# Designing a minibinder against a Paenibacillus DUF4275 protein

A site built from loops, exposed backbone and charged side chains poses a problem of competition with water. Each polar group that a binder covers loses solvent partners and needs a well-placed replacement. Our target, a DUF4275 domain-containing protein from Paenibacillus, presents such a site. All structures and binding effects described here come from computation, not from measurement.

Target sequence: MNSLSVRIEIQELIKKHQISRDKLFEVRKDQWKDILSNVEERFLTKAHYTHGLHWGWNRLKEPNHTVRFVDQPYKYIKDIIEDEHIWFIVEDVYDKMWVYEGTRDTIFEVIPELCHLNDYFLVSKKYQWLICEDHHEIIHLYGAYIIEQMKTYVQKNIDKVFI

Starting 88-residue minibinder: SMAENAVRIEALLQEALAATTDPDDRAEVARLIEIVRQAGTQKQKRRSIYQIRKVVPDNPEGVSLADQALALADENHEEDLQEYLRGQ

Here is the predicted structure of the unmutated complex.
């Protein structure tokens, strides 16, 4: 298999690790459209010629925050999110976005194993905050709560942050 | 250069494959090498090389070769990021 999708990787990891549905699952087609629409409406500015979450980290509403850590972002992002169910949205080939629901802990057990992972979004289910890791491993944040959590985290971990 | 590092990475990963004797591990390393070749971003390349390291944890030669490849991939990732920032 020379062209692999991150969706296929997640499907195989769920099977391999026998991850139960109450820990991580792909959101059904009759629900994912509304989730993506809510994310775009709540968090992103309008684009002239693109739609959805493609390059969405470039279109976050203000105020937003960015940070870059010295190591892989998932190691730091997990420490600022509560252990709750969240939306996990992954960019796949042809700008397709796949929507998952899962617990923080399970999502962050899966992320390290995803070779094809590129841009992805983590969104609170009440649409109060959004985090994106882009393909340059820059972390983008929107929402007063999560920005404050990250700023506090950075103050305690300044030696792990790029300027 | 990024192109020189890419050639060097491929060579190191092929050496890691050559150092891998278990047939199932060899198949997985070979699969991951192909993913490195096909990857569209430096992030994806780094993630795939990291997985190769995890396939052969009890093979010090394989781990060392994968770590060397990863260091070069880290250099390429940083260069790609700096080019992006310059274009902003």
């Amino acid at each position: 298999m020379n062209s692999l999708s991150v969706r296929i990787e997640i499907q195989e990891l769920i099977k391999k690790h026998q991850i139960s549905r109450d820990k991580l699952f792909e959101v059904r087609k009759d629900q994912w459209k509304d989730i993506l629409s809510n994310v775009e409406e709540r968090f992103l500015t309008k684009a002239h010629y693109t739609h959805g979450l493609h390059w969405g980290w470039n279109r976050l509403k203000e105020p937003n925050h960015t940070v870059r850590f010295v190591d892989q972002p998932y190691k730091y992002i997990k420490d600022i999110i509560e252990d709750e169910h969240i939306w996990f949205i992954v960019e796949d080939v042809y700008d397709k976005m796949w929507v998952y629901e899962g617990t923080r802990d399970t999502i962050f057990e899966v992320i390290p194993e995803l070779c094809h992972l590129n841009d992805y979004f983590l969104v609170s289910k009440k649409y109060q905050w959004l985090i994106c890791e882009d393909h340059h491993e820059i972390i983008h944040l929107y929402g007063a709560y999560i920005i404050e959590q990250m700023k506090t985290y950075v103050q305690k971990n300044i030696d792990k942050v790029f300027i | 250069s990024m192109a020189e590092n890419a050639v060097r990475i491929e060579a190191l990963l092929q050496e890691a494959l050559a150092a891998t004797t278990d047939p199932d591990d060899r198949a997985e390393v070979a699969r991951l090498i192909e993913i490195v070749r096909q990857a569209g971003t430096q992030k994806q390349k780094r993630r795939s090389i990291y997985q190769i390291r995890k396939v052969v944890p009890d093979n010090p030669e394989g781990v060392s070769l994968a770590d060397q490849a990863l260091a070069l991939a880290d250099e390429n990732h940083e260069e790609d990021l700096q080019e992006y920032l310059r274009g902003q």

Binder helix 3 lies against target residues I111 to N118 and reaches the acidic E133 and E137. Binder helix 4 meets target W57, R68 and H136. Each trial makes substitutions in the current lead, initially this starting design.

## Trial 1: S1G and Q38N

Given S1G and Q38N, the variant is expected to bind about as well as the current lead. Binder position 1 has no lasting target contact either way, and the shortened amide at 38, on helix 2, grazes target L4 instead of N2. Neither substitution is kept.

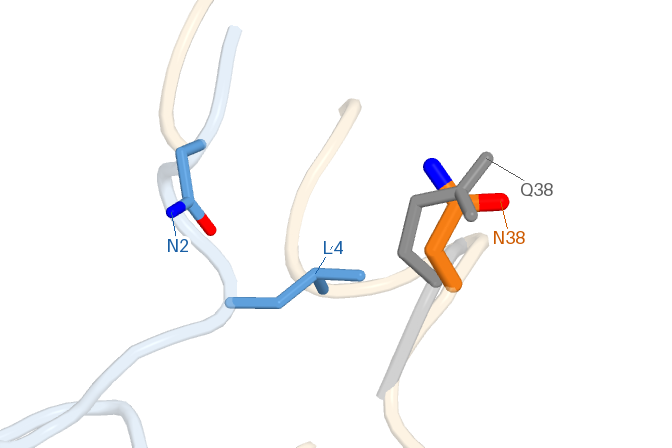
Q38N near target N2 and L4, with the old side chain gray, the new one orange and target residues blue. Dashes in these pictures mark polar contacts in a single prediction; the discussion ignores those that don't recur across predictions.

## Trial 2: Q51E

With Q51E, predicted affinity falls. Both side chains rest against target C115, but only glutamine hydrogen-bonds to the backbone of target P112. Charged glutamate cannot donate to a carbonyl, which probably explains the loss. Binder Q51 stays.

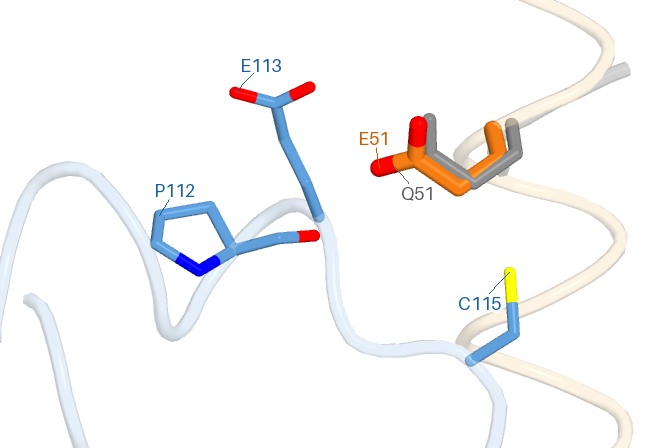
Q51E beside target P112, E113 and C115.

## Trial 3: K43T, E78M and L81V

The modelled effect of K43T, E78M and L81V is a large reduction in binding. Binder K43 forms a salt bridge with target E133 and hydrogen bonds to the backbone of N118 and D134; the short threonine bonds to the target's H135 backbone instead. On helix 4, M78 loses the salt bridge to target R68, and V81 no longer reaches that arginine. Lost charge pairing is a plausible cause, but the substitutions cannot be separated, and all are discarded.

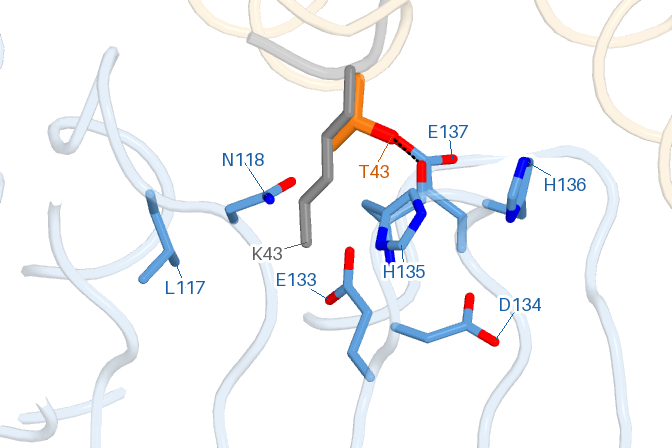
K43T among target N118, E133, D134, H135 and E137.

## Trial 4: P57K

Given P57K, the variant is expected to surpass the current lead. Neither residue at this binder loop position holds a target contact, so the interface does not explain the gain. Altered loop flexibility or overall charge might. P57K is carried forward.

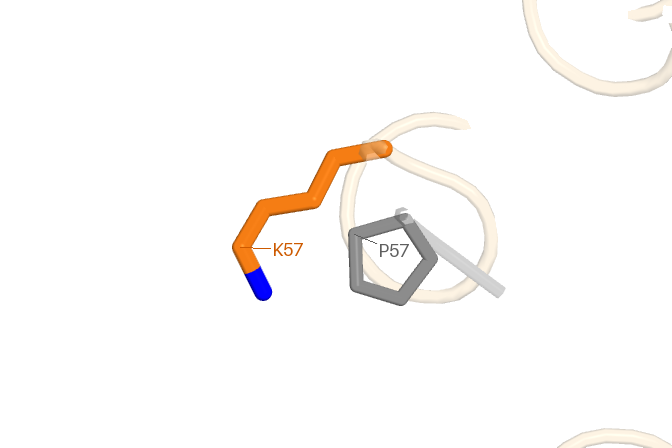
P57K, with no target residue close enough to draw.

## Trial 5: H77L and L81Q

With H77L and L81Q, computed affinity stays about where it was. The hydrogen bond to the backbone of target H136 passes from binder position 77 to 81, one helical turn away. Binder E78 loses its salt bridge, while binder Y84 gains contacts with target N58 and I138. These exchanges may cancel, and the current lead stands.

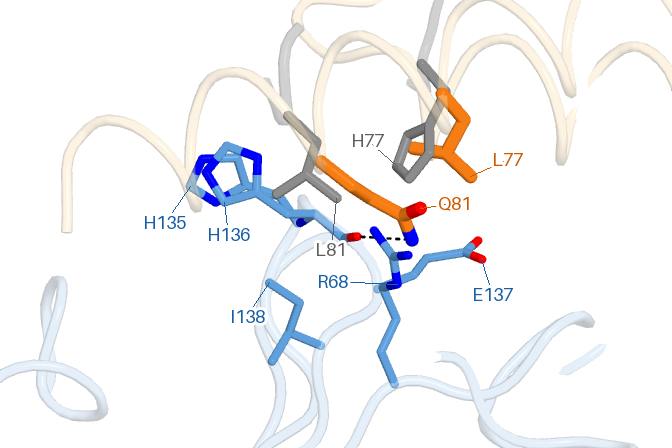
H77L and L81Q near target R68, H136 and E137.

## Trial 6: K43R

The predicted effect of K43R is a large reduction in binding. Arginine keeps the salt bridge to target E133, but its backbone partners are target L117 and N118 instead of N118 and D134. Binder T41 also loses its hydrogen bond to target N118. Charge alone is apparently insufficient: lysine's compact ammonium group may fit where a broad guanidinium cannot. Lysine stays.

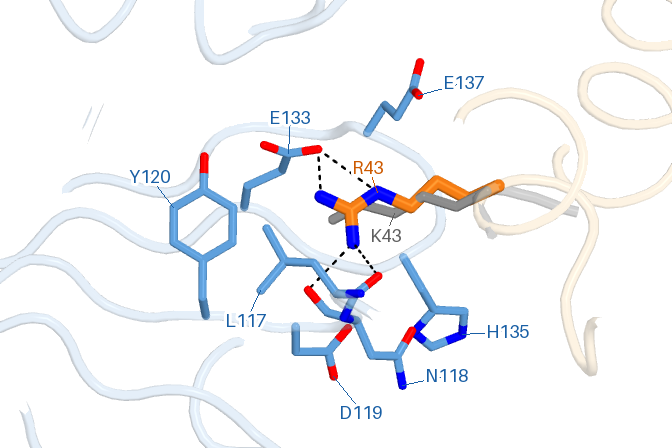
K43R among target L117, N118, E133, H135 and E137.

## Trial 7: Q38N, R46K and Y50R

Given Q38N, R46K and Y50R, binding is expected to improve on the current lead. Binder Y50 only skims target Q72, Y74 and K75, whereas the flexible arginine lies against Q72 and hydrogen-bonds to it. Binder K46 preserves the salt bridge to target E137, and binder N38 has no stable contact. The new bond is a plausible cause, though it is not tested alone. All three substitutions are carried forward.

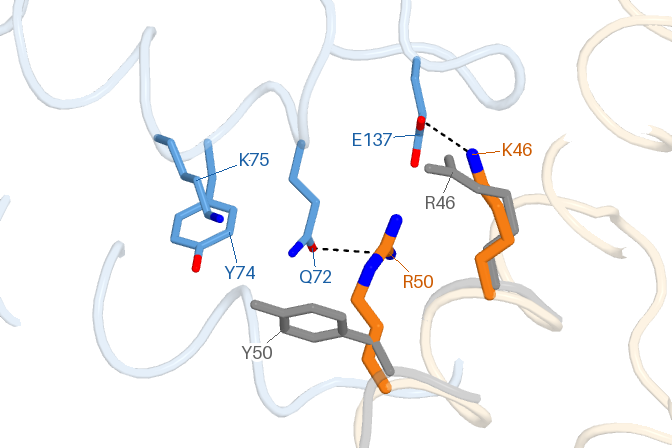
Y50R and R46K with target Q72, Y74, K75 and E137.

## Trial 8: Q42N and D74S

With Q42N and D74S, predicted affinity rises. These positions, on binder helices 3 and 4, make no persistent target contact before or after, so the cause is unclear. Removing a negative charge might help near an acidic patch. Both substitutions join the current lead.

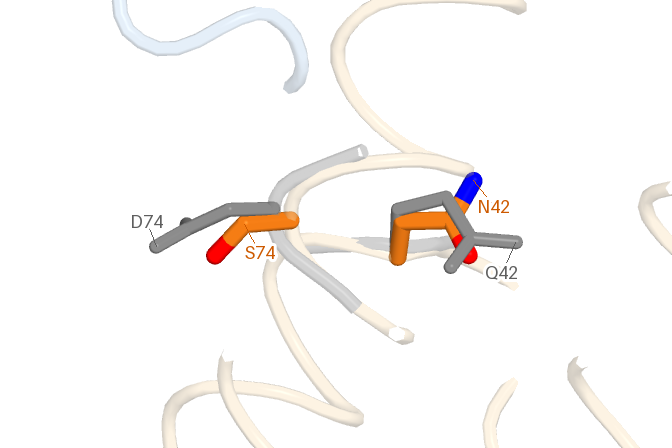
Q42N and D74S, with no target residue near enough to show.

## Trial 9: T41K

The computed effect of T41K is a large loss of binding. Threonine, in the loop before binder helix 3, only brushes target N118 and H135, and lysine finds no steady partner. The binder shifts, separating its S48 from target C115 and its L81 from target R68. Threonine may help position the helix, and it is retained.

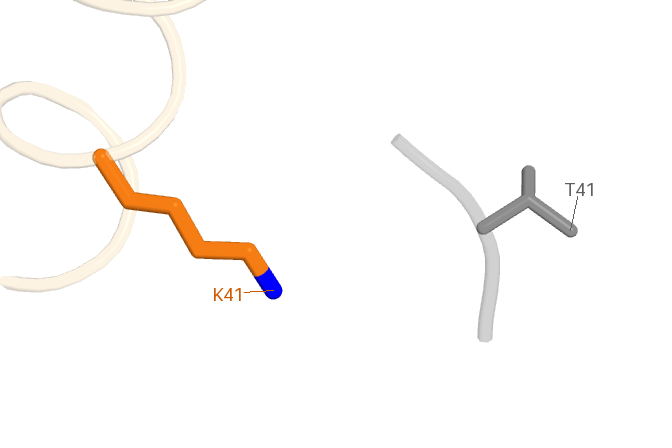
T41K, with the old binder laid onto the new pose and no target residue close enough to draw.

## Trial 10: L32Q

Given L32Q, the variant is expected to fall short of the current lead. Either side chain on helix 2 makes only glancing contact with target C115, but binder S48 now loses its contact there. A polar replacement may disturb hydrophobic packing that supports helix 3. Leucine stays.

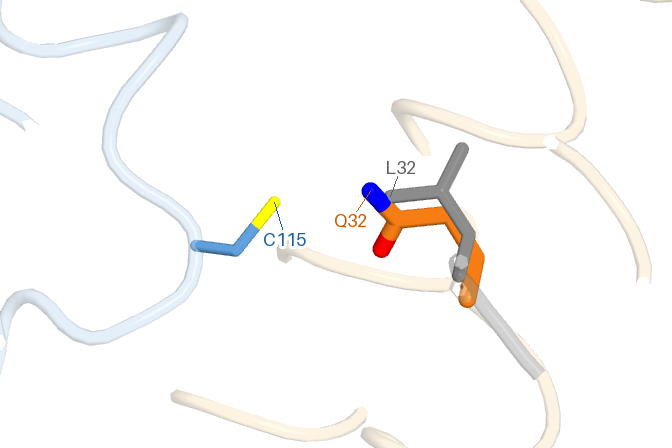
L32Q near target C115.

## Trial 11: A16L, A30E and K46R

With A16L, A30E and K46R, modelled affinity is essentially unchanged. Binder positions 16 and 30 do not engage the target, and either basic residue at 46 pairs with target E137. That tolerance hints that R46K was not what drove trial 7. None of the three is adopted.

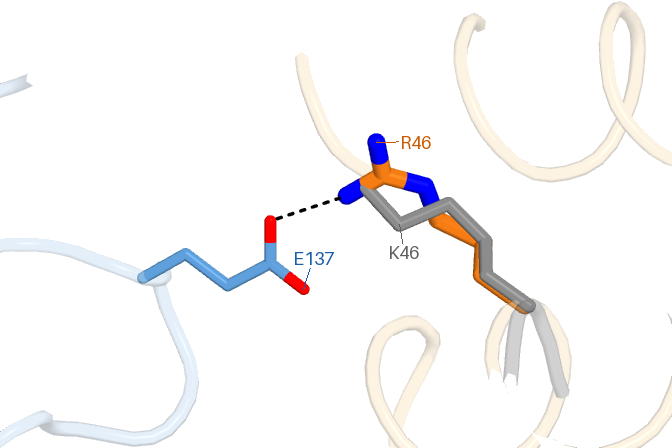
K46R beside target E137.

## Trial 12: T41Y, R47Y and R50S

The predicted effect of T41Y, R47Y and R50S is much weaker binding. Binder R47 donates hydrogen bonds to the backbone of target I111 and L114; tyrosine trades these for packing against target Q72, Y74, I111 and P112. Serine at 50 loses the bond to target Q72, while tyrosine at 41 settles against target N118 and H135. Added packing seems not to repay the lost bonds, although any of the three could contribute. All are dropped.

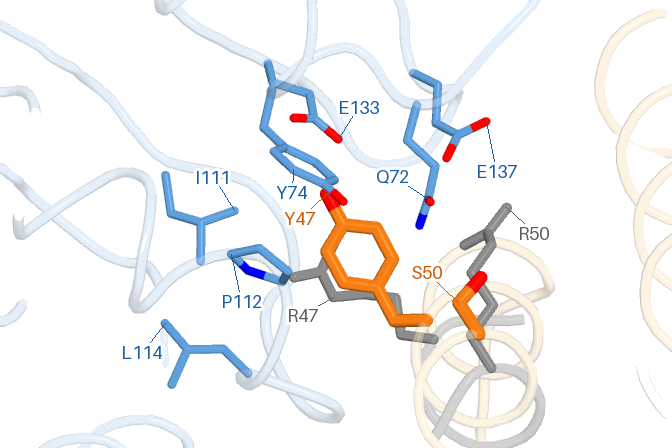
R47Y and R50S near target Q72, Y74, I111, P112 and L114.

## Trial 13: S48N

Given S48N, the variant is expected to bind less well than the current lead. Asparagine keeps serine's contact with target C115 and adds a hydrogen bond to its backbone. However, binder Q44 and Q51 lose their packing against target H116 and C115, respectively. The larger side chain may prop its neighbours away, so a new bond need not be a net gain. Serine stays.

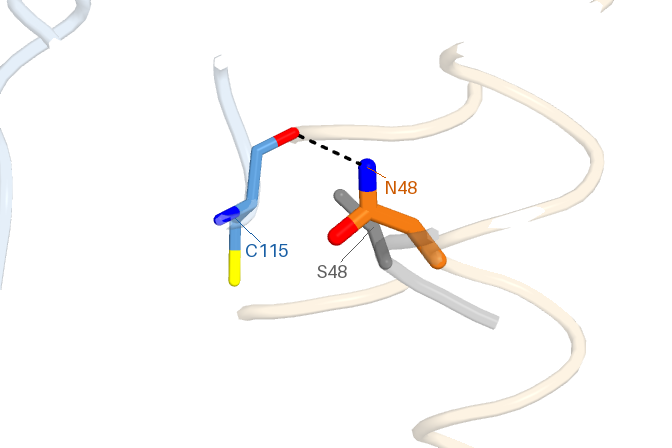
S48N beside target C115.

## Trial 14: N38I, K43S and R47L

With N38I, K43S and R47L, predicted affinity falls steeply. Isoleucine gains contact with target L4, and serine hydrogen-bonds to target E137. Gone, however, are the salt bridge to target E133 and the backbone bonds of both basic residues. Serine is short and leucine has no side-chain donor, which likely leaves target carbonyls without partners. The variant is set aside.

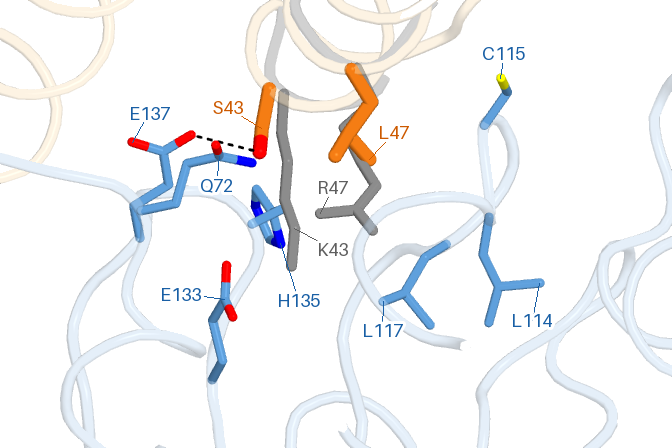
K43S and R47L among target L114, L117, E133 and E137.

## Trial 15: Y84T

The modelled effect of Y84T on binding is roughly neutral. Tyrosine on helix 4 touches target W57 and H136, whereas threonine reaches only H136. Meanwhile, binder I35 gains contact with target C115. The aromatic ring appears dispensable here, but the current lead is unchanged.

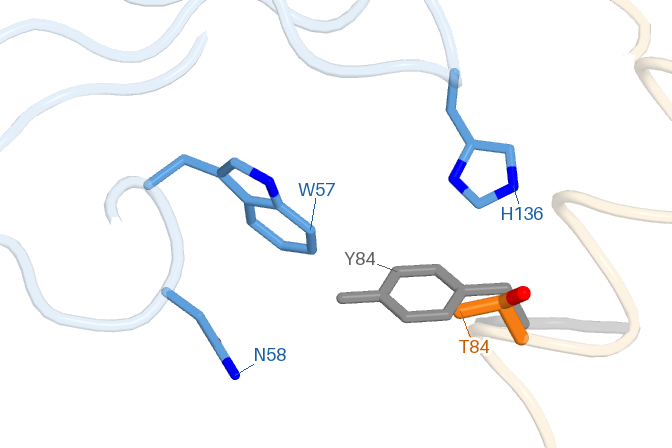
Y84T near target W57, N58 and H136.

## Trial 16: Q44Y, Q51M and E78K

Given Q44Y, Q51M and E78K, the variant is expected to fall far short of the current lead. Tyrosine keeps glutamine's bond to the backbone of target H116 and packs more widely. Methionine cannot donate to the backbone of target P112, and lysine forfeits the salt bridge to target R68. The lost backbone bond echoes trial 2, though the individual costs are unresolved. Nothing is kept.

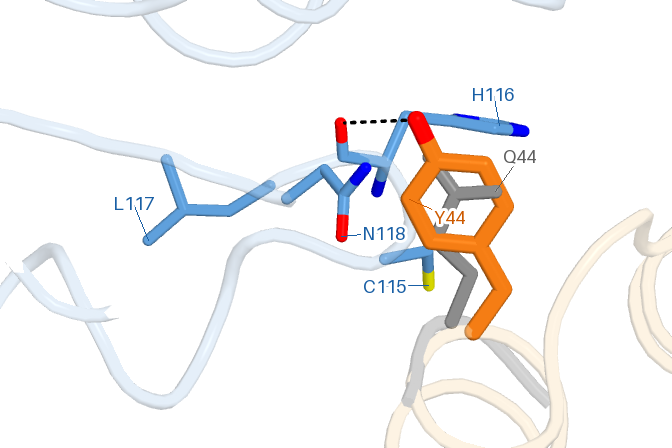
Q44Y beside target C115, H116, L117 and N118.

## Trial 17: R50K and Y84I

With R50K and Y84I, computed affinity drops sharply. Lysine still hydrogen-bonds to target Q72 and adds a salt bridge to target D71. Isoleucine loses contact with target W57, but so did the tolerated threonine. The contacts therefore do not explain the drop, and neither substitution can be singled out. Both are discarded.

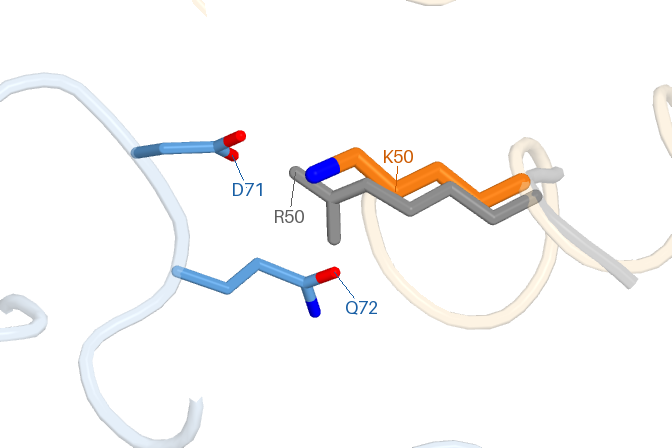
R50K beside target D71 and Q72.

## The final design

The best design comes from trial 8 and carries Q38N, Q42N, R46K, Y50R, P57K and D74S. It is predicted to bind far better than the starting design, and its interface is modelled with confidence.

Final sequence: SMAENAVRIEALLQEALAATTDPDDRAEVARLIEIVRNAGTNKQKKRSIRQIRKVVKDNPEGVSLADQALALASENHEEDLQEYLRGQ

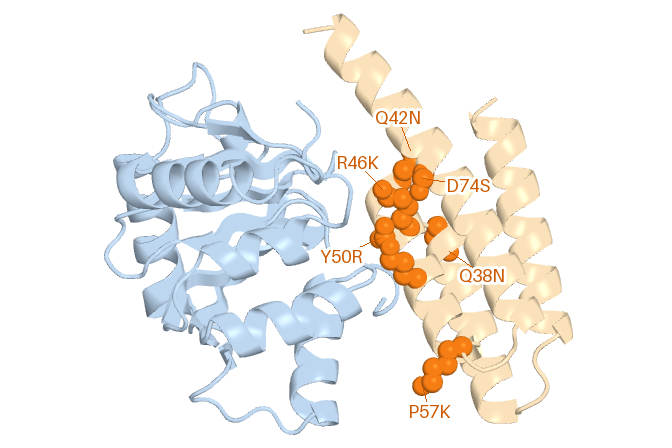
The final complex, with the target pale blue, the binder pale orange and side chains that differ from the start as orange spheres.

## What this target wants from a binder

The predictions favor well-placed hydrogen-bond donors along binder helix 3, many aimed at the target's backbone. The clearest cases are lysine at 43, which also pairs with target E133, and glutamine at 51, which donates to target P112. Arginines at 47 and 50 have support only from combined substitutions. Binder Q44 supplies another backbone bond, position 48 favors serine over the larger asparagine, and position 46 appears to accept lysine or arginine opposite target E137.

Binder helix 4 covers target R68 and H136 through positions 77, 78, 81 and 84. It seems more tolerant, accepting Y84T or the pair H77L and L81Q, though other changes there occur in variants predicted to bind much worse.

The predictions also favor keeping binder L32 and T41 at the margins, and K57 and the N42 and S74 pair outside the contact surface. They argue against removing donors from helix 3, assuming that lysine and arginine are always interchangeable, and adding a contact at the expense of its neighbours.